# Side-chain swaps in a minibinder against a DUF4402 protein

The target is a DUF4402 domain-containing protein from Flavobacteriaceae.

Target sequence: MKPLKTIFLGLLFLIAANLSAQNFYIYPEQALEFGDFIVAGTGGTVTVTNSGMRSSSGTIQLLNSEYYPAIFTISTDNPAPINIIIEVSRESLINSEGTTMMMASVSTIADTYTIQAGKPVQVRIGGTIQVNSGVFSPGEFQGNISITVSPNSE

Starting binder: QETETQRLEPRPVDKKEIYRRIAKELFPGVNVEEMNEEKLNRLVAAKGQKLKRAAFFLELILRYQ

Co-folded model of the target and the binder:
Amino acid sequence: MKPLKTIFLGLLFLIAANLSAQNFYIYPEQALEFGDFIVAGTGGTVTVTNSGMRSSSGTIQLLNSEYYPAIFTISTDNPAPINIIIEVSRESLINSEGTTMMMASVSTIADTYTIQAGKPVQVRIGGTIQVNSGVFSPGEFQGNISITVSPNSE
Amino acid sequence: QETETQRLEPRPVDKKEIYRRIAKELFPGVNVEEMNEEKLNRLVAAKGQKLKRAAFFLELILRYQ
């Protein structure tokens, strides 16, 4: 199965899409990453905002590391405006031993956007993970954040 | 109604360099710059049960009309 690696963004790719029904295109730019941290005591939270700021609460010590909100761009060749809806669903993060960590909340700027030819939009998504005192397993915790993008008008 | 899915993995990381940076933060005063990877791994592993990294794969699902 070939991955869709739209590495980026030649305007020429958009021209080829003019042949059929209303289409929009998504260009993933970054995954949601919380970086490295140490958990002590009763635990707490780690937050990455949709603007790219990181903070913590409780007994979490943030370590110098990279962190990022999720970012993707939505575009269309349609000269008329198209309304789109974004729906976010998320799963628990899991490490290699099967220990889980829960994402308590997701932050977005908006649930709906308007796009048209020449006016793409950037969507930024942050979140907060809850790290409870009982989560002492080390390692990398990973999960999926699934974003469904669909047209709003029929 | 048709769907199309794209997925973006978190950025790959150089574990040796990450372990060096973490060891430097966890053990100030220890010269970690000259440690080999095996020694770095043991040093970080001694504190590793508290150390976590969290990331989400980004999964994008398009729904067409």
């Amino acid at each position: 199965m070939k991955p869709l690696k739209t590495i980026f963004l030649g305007l020429l790719f958009l021209i080829a899409a003019n042949l059929s029904a209303q289409n929009f295109y998504i260009y993933p730019e970054q995954a949601l990453e919380f970086g490295d941290f140490i958990v002590a005591g009763t635990g707490g939270t780690v937050t990455v905002t949709n603007s790219g700021m990181r903070s913590s609460s409780g007994t979490i010590q943030l370590l110098n590391s990279e962190y990022y909100p999720a970012i993707f761009t939505i575009s269309t060749d349609n000269p008329a405006p198209i309304n789109i809806i974004i729906e976010v669903s998320r799963e628990s993060l899991i490490n290699s031993e099967g220990t889980t960590m829960m994402m308590a909340s997701v932050s977005t700027i908006a649930d709906t956007y308007t796009i048209q030819a020449g006016k793409p939009v950037q969507v930024r998504i942050g979140g907060t993970i809850q790290v409870n005192s009982g989560v002492f397993s080390p390692g990398e915790f990973q999960g999926n954040i699934s974003i469904t993008v669909s047209p709003n008008s029929e | 109604q048709e769907t199309e899915t794209q997925r973006l993995e978190p950025r790959p990381v150089d574990k040796k360099e990450i372990y060096r940076r973490i060891a430097k933060e966890l053990f100030p005063g220890v010269n970690v710059e000259e440690m080999n990877e095996e020694k770095l791994n043991r040093l970080v592993a001694a504190k590793g049960q508290k150390l976590k990294r969290a990331a989400f794969f980004l999964e994008l699902i398009l729904r067409y009309q």

All structures and binding changes described here are computed predictions, not laboratory measurements.

## Leu51→Met and Leu58→Glu

In the binder's second strand, Leu51 makes a backbone hydrogen bond with target Gly139, and Leu58 rests against target Ile147. This mutant is predicted to bind more loosely than the template, the best design so far, which is initially the starting binder. No reliable bound structure emerges. Placing glutamate's charge among hydrophobic residues may be costly, but either swap could be responsible.

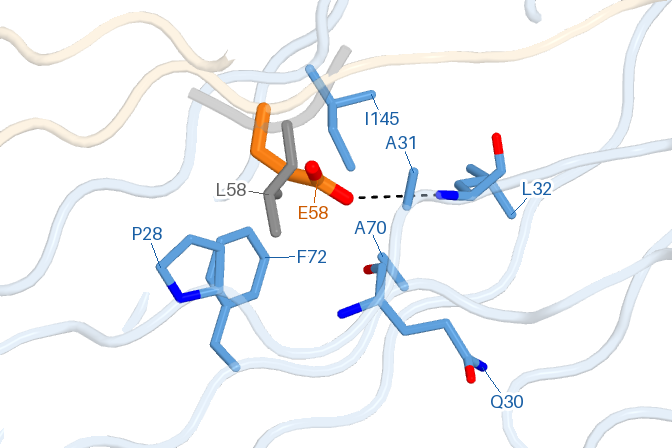
Leu58→Glu near target Pro28, Leu32, Phe72 and Ile145, with the old side chain gray, the new one orange and target residues blue. These views use one predicted model apiece and draw its polar contacts as dashes; the text follows the consensus of the predictions, so the two can differ.

## Leu60→Val

Further along that strand, Leu60 contacts target Ile26, Pro28, Phe72 and Ile147. Put simply, valine is predicted to make the binder stick more tightly, and this mutant becomes the template. Val60 keeps only Ile26 and Phe72, while binder Leu62 gains target Val149. The shorter, β-branched side chain may suit the strand and let its neighbors settle.

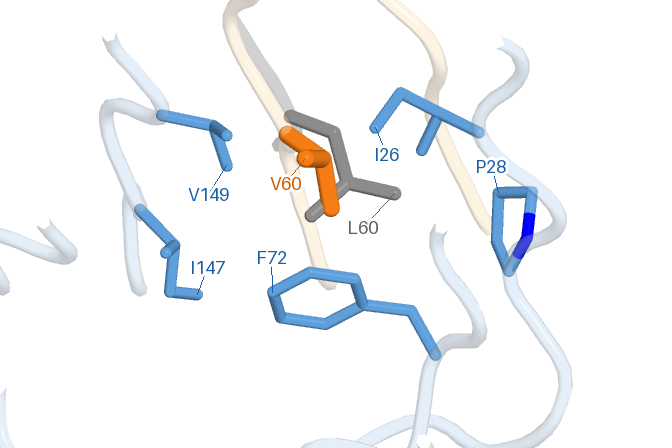
Leu60→Val among target Ile26, Pro28, Phe72 and Ile147.

## Gln6→Phe

Gln6, in the binder's first strand, lies against target Ile26 and Pro28. Phenylalanine here enhances predicted binding and is carried forward. The partners stay the same, so the likely gain is a better chemical match: an aromatic ring replaces a polar amide on a nonpolar patch.

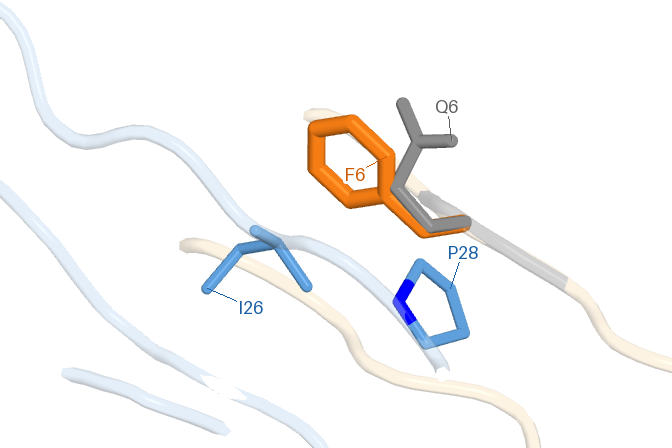
Gln6→Phe beside target Ile26 and Pro28.

## Phe6→Met and Arg11→Ile

Phe6 covers that patch, while the binder's loop residue Arg11 hydrogen-bonds to target Gln30 and Glu33 and touches Tyr68. Together, these swaps greatly weaken the predicted interaction, and the template stands. The mutant has no dependable modelled placement. Isoleucine cannot supply arginine's side-chain hydrogen bonds, and methionine lacks the ring, but their effects cannot be separated.

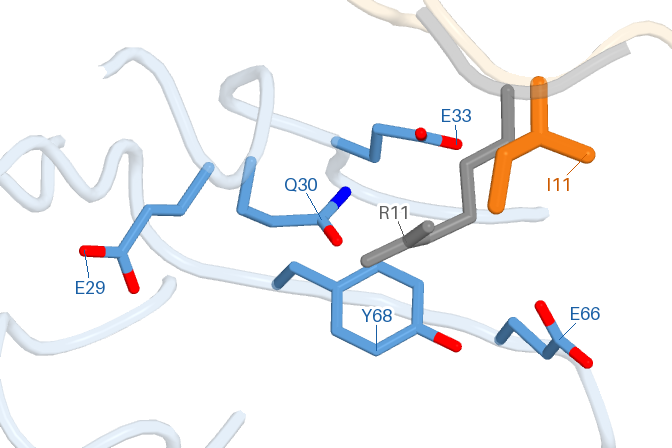
Arg11→Ile near target Gln30, Glu33 and Tyr68.

## Phe56→Ile

Midway along the binder's second strand, Phe56 sits in a pocket that includes target Leu32, Phe34, Leu93, Met103 and Ile145. The bottom line for isoleucine is much poorer predicted binding, so Phe56 stays. The complex cannot be modelled with confidence. Hydrophobicity alone seems insufficient, and the pocket probably needs the ring's reach and shape.

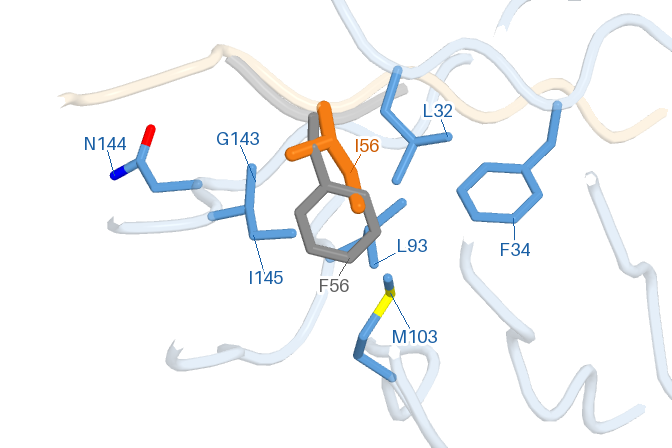
Phe56→Ile among target Leu32, Phe34, Leu93, Met103 and Ile145.

## Pro10→Ala and Ile22→Tyr

The binder's loop residue Pro10 touches target Ala31 and Glu33, and Ile22, on its first helix, touches target Asp36 and Leu63. Set against the template, this mutant is a far weaker predicted binder and is dropped. Ala10 loses Ala31, while Tyr22 keeps both partners and adds a hydrogen bond to Asp36. A floppier loop or a buried hydroxyl might outweigh that bond; neither is tested alone.

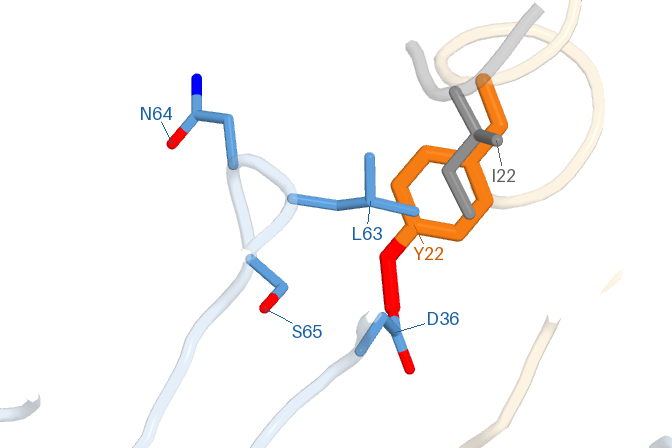
Ile22→Tyr beside target Asp36 and Leu63.

## Phe57→Gln

Binder Phe57 pairs through its backbone with target Gly143 and Ile145, and its ring leans on Gln142. With glutamine, the binder is predicted to hold about as tightly as the template, which is retained. The backbone bonds survive, although the Gln142 contact goes, as does binder Arg7's hydrogen bond to target Asn144. The ring appears dispensable.

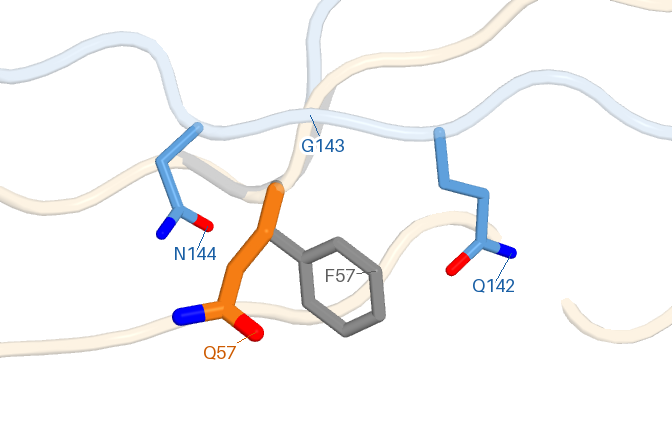
Phe57→Gln near target Gln142, Gly143 and Asn144.

## Ile22→Phe and Leu62→Ile

Binder Ile22 meets target Asp36 and Leu63, while Leu62, late in the second strand, meets target Phe24, Ile26 and Val149. The mutant is expected to stick much as before, and neither swap is kept. Phe22 trades Asp36 for Ile38, and Ile62 loses Val149. Both sites seem to tolerate another hydrophobic shape, unless opposing effects cancel.

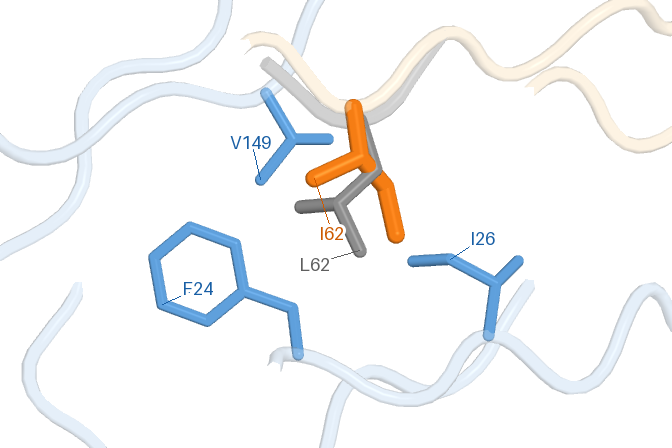
Leu62→Ile beside target Phe24, Ile26 and Val149.

## Lys50→Leu and Phe57→Thr

Lys50 opens the binder's second strand, touching target Val39 and pairing with its backbone; Phe57 still leans on target Gln142. Predicted binding is greatly enhanced, and both swaps enter the template. Backbone pairing persists, Leu50 reaches target Phe136 and Pro138, and Thr57 gives up Gln142. Binder Leu26, Asn41 and Val44 gain target Leu63, Pro138 and Ile38, respectively. Leucine plausibly suits the nonpolar loop and threonine favors strands, but neither can take sole credit.

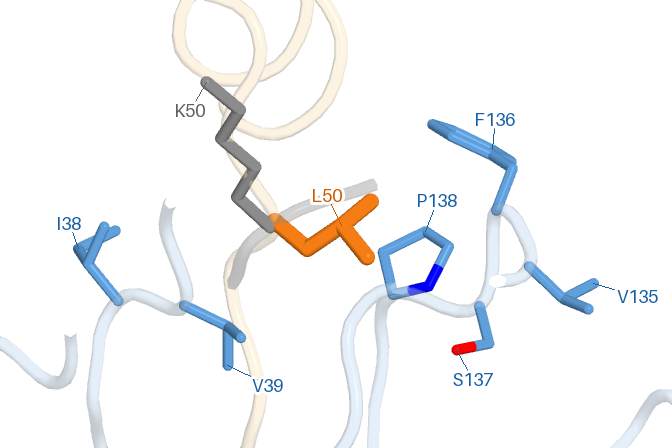
Lys50→Leu near target Val39, Phe136 and Pro138.

## Val44→Arg and Glu59→Asn

Val44, on the binder's second helix, contacts target Ile38. Binder Glu59 pairs with the backbone of target Ile145 and Ile147 and hydrogen-bonds to Ser146. These swaps sharply weaken the modelled interaction and are discarded. Arg44 finds no lasting partner, and Asn59 keeps the pairing but hydrogen-bonds to Asn144 instead of Ser146. Lost hydrophobic packing and asparagine's low strand preference could both contribute.

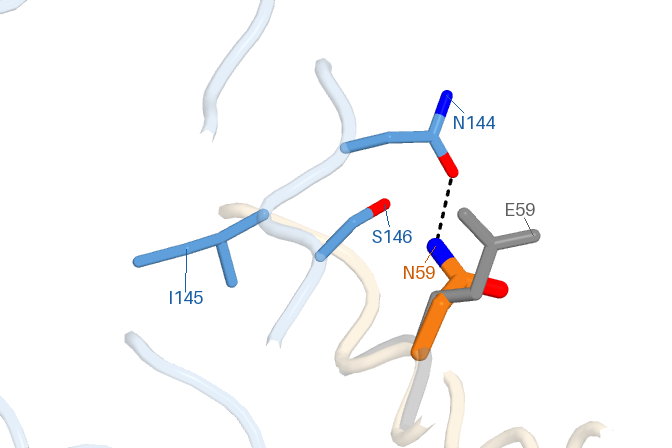
Glu59→Asn beside target Asn144, Ile145 and Ser146.

## Ile22→Glu

Binder Ile22 lies between target Asp36 and Leu63. Glutamate gives much poorer predicted binding, so isoleucine remains. Glu22 loses the packing and brings a negative charge close to Asp36, while binder Leu26 also parts from target Leu63. Repulsion probably unsettles the helix, consistent with nonpolar phenylalanine being tolerated earlier.

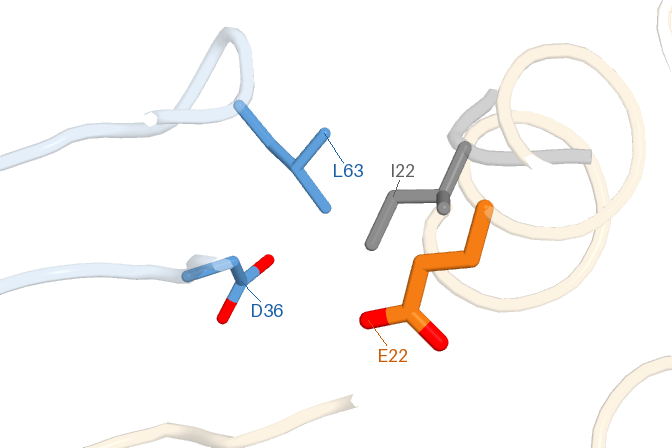
Ile22→Glu near target Asp36 and Leu63.

## Thr57→Leu

Binder Thr57 engages target Gly143 and Ile145 through its backbone alone. The leucine mutant is a weaker predicted binder than the template, which keeps threonine. Leu57 preserves the pairing and even adds contact with target Asn144, so contacts do not explain the decline. Threonine's stronger preference for strands may matter.

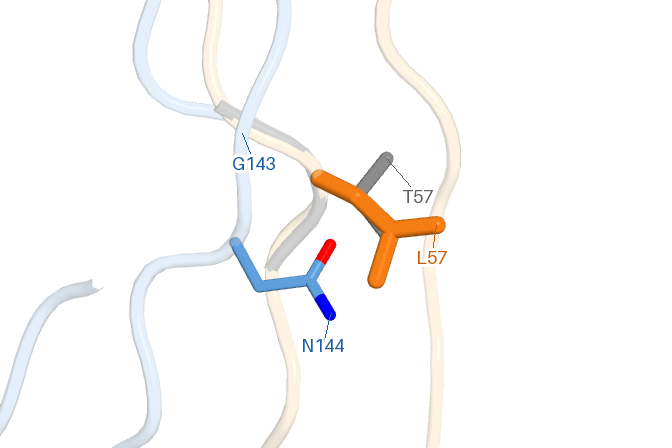
Thr57→Leu beside target Gly143 and Asn144.

## Leu26→Val

On the binder's first helix, Leu26 spans target Ile38 and Leu63. Valine yields a far looser binder in the prediction and is not adopted. Val26 reaches only Ile38, and binder Val44 loses its own contact with that residue. Valine is probably too short here, and β-branching suits a helix less than a strand.

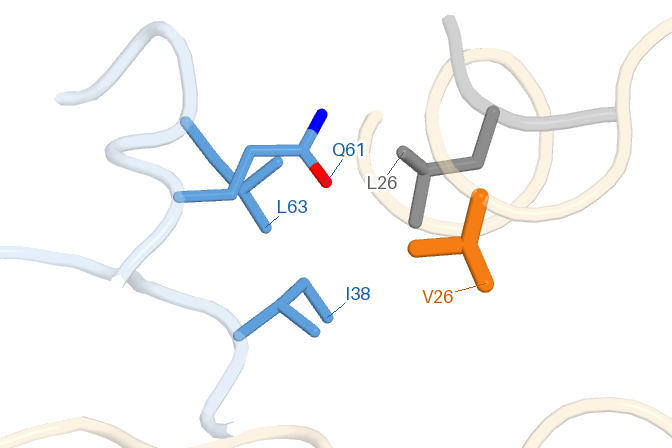
Leu26→Val near target Ile38 and Leu63.

## Lys15→Ile and Arg63→Ile

Lys15, on the binder's first helix, forms a salt bridge with target Glu140. Binder Arg63 touches target Thr148 and pairs with the backbone of Val149. The mutant is predicted to stick less tightly, leaving the template unchanged. Ile63 preserves those contacts, whereas Ile15 has no stable partner. The missing salt bridge is a plausible cause, though the swaps are not separated.

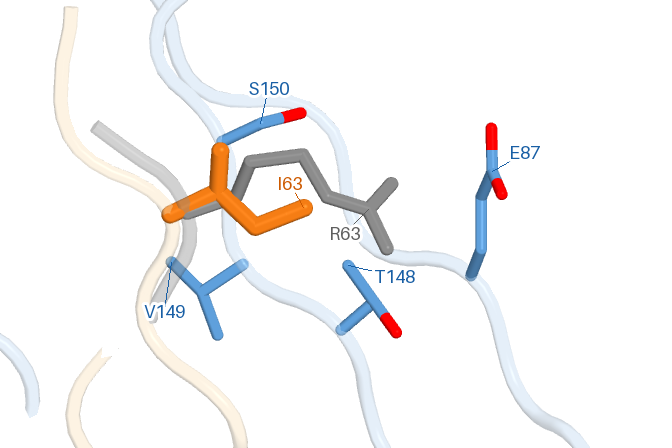
Arg63→Ile beside target Thr148 and Val149.

## Lys52→Phe

In the binder's second strand, Lys52 lies along target Phe37, Val39, Val131 and Phe141 and hydrogen-bonds to Ser137. Phenylalanine greatly diminishes predicted binding, so lysine stays. Phe52 gains target Met101, Phe136 and Pro138 but loses Val131 and Ser137, and the binder's first helix sheds contacts with target Asp36 and Leu63. The rigid ring may be too bulky to fit without shifting the binder.

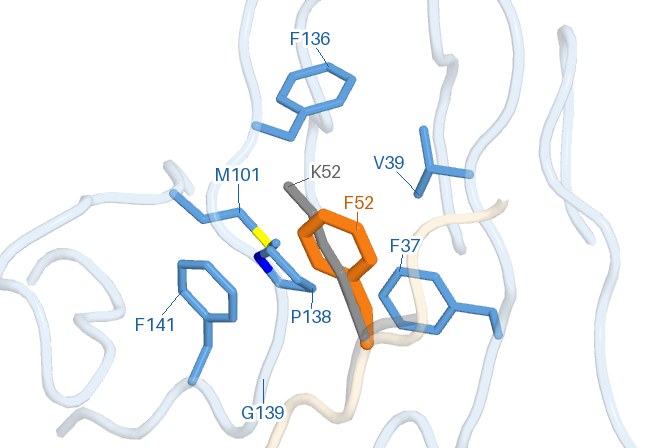
Lys52→Phe among target Phe37, Val39, Met101, Phe136 and Phe141.

## Leu8→Met

Leu8, in the binder's first strand, rests on target Pro28, Glu29 and Gln30. Methionine leaves the predicted interaction essentially alone and is not carried forward. Met8 touches the same residues, suggesting that either medium-sized nonpolar side chain can cover this surface.

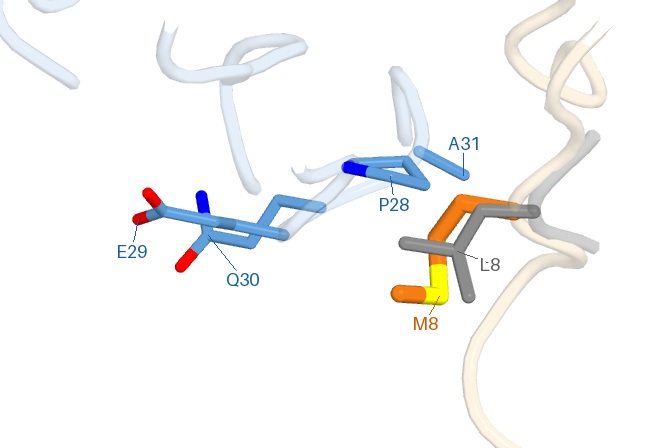
Leu8→Met against target Pro28, Glu29 and Gln30.

## Phe56→Glu and Arg63→Asn

Binder Phe56 fills the pocket around target Leu32, Phe34 and Ile129, and Arg63 lies against target Thr148. The result is much poorer predicted binding, and the template holds. Glu56 loses Phe34 and Ile129 while hydrogen-bonding to the backbone of target Asn144; Asn63 loses Thr148. Burying a charge in the pocket is the likelier problem, given its sensitivity to isoleucine, although Asn63 may contribute.

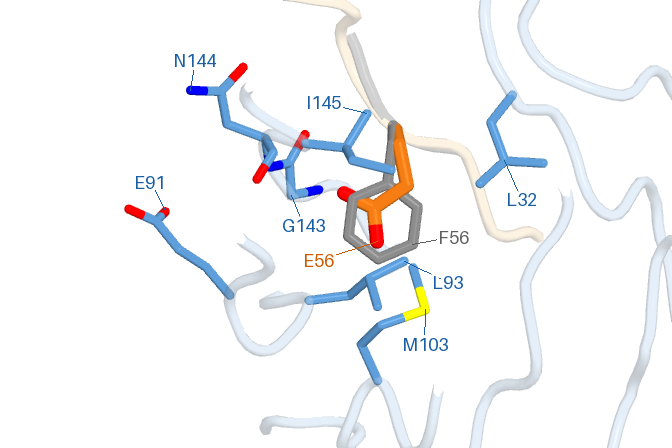
Phe56→Glu among target Leu32, Leu93, Met103 and Asn144.

## Lys52→Leu

Binder Lys52 combines nonpolar contacts around target Phe37 with its hydrogen bond to Ser137. The leucine mutant is predicted to bind about as well as the template and does not replace it. Leu52 exchanges target Val131 and Ser137 for Phe136 and Pro138. The charge and hydrogen bond thus seem replaceable, which supports bulk or shape as phenylalanine's difficulty.

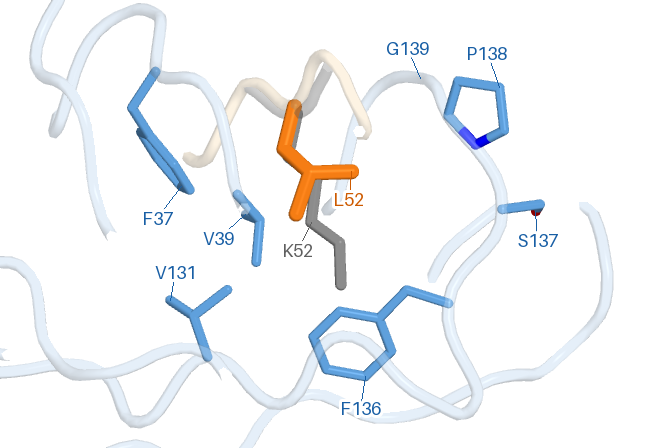
Lys52→Leu near target Phe37, Val39, Phe136 and Pro138.

## The final design and the target's preferences

The best design carries Gln6→Phe, Lys50→Leu, Phe57→Thr and Leu60→Val. It has a confidently modelled interface and is predicted to bind far better than the starting binder.

Final binder: QETETFRLEPRPVDKKEIYRRIAKELFPGVNVEEMNEEKLNRLVAAKGQLLKRAAFTLEVILRYQ

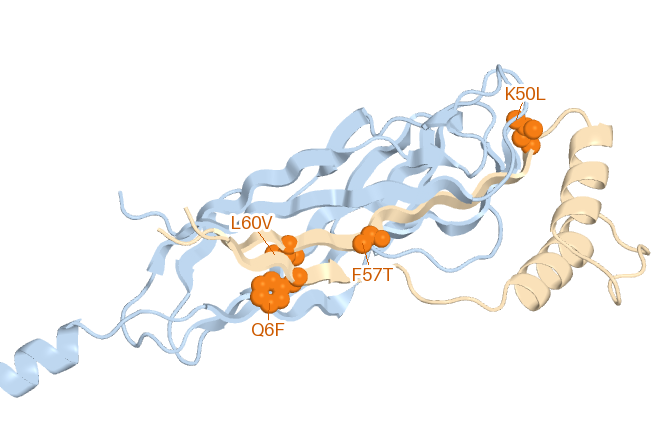
The whole final complex, with the target pale blue, the binder pale orange and side chains that differ from the start as orange spheres.

The predictions favor a long strand, binder residues 50 to 63, pairing with the target's backbone along Leu32 to Val39 and Gly139 to Val149. On that strand they favor phenylalanine in the pocket at 56, compact valine at 60, lysine or leucine at 52, and the combination of Leu50 and Thr57.

Elsewhere on the binder, they favor an aromatic ring at 6, nonpolar side chains at 8 and 22, and leucine's reach at 26. Pro10, Arg11, Lys15, Val44, Leu58 and Glu59 look worth keeping, although each was changed only alongside another swap.

The predictions argue against an acid at 22 beside target Asp36, a ring at 52, leucine at 57, shortening residue 26 and removing the ring at 56. At this target, a side chain's fit appears to matter more than extra contacts.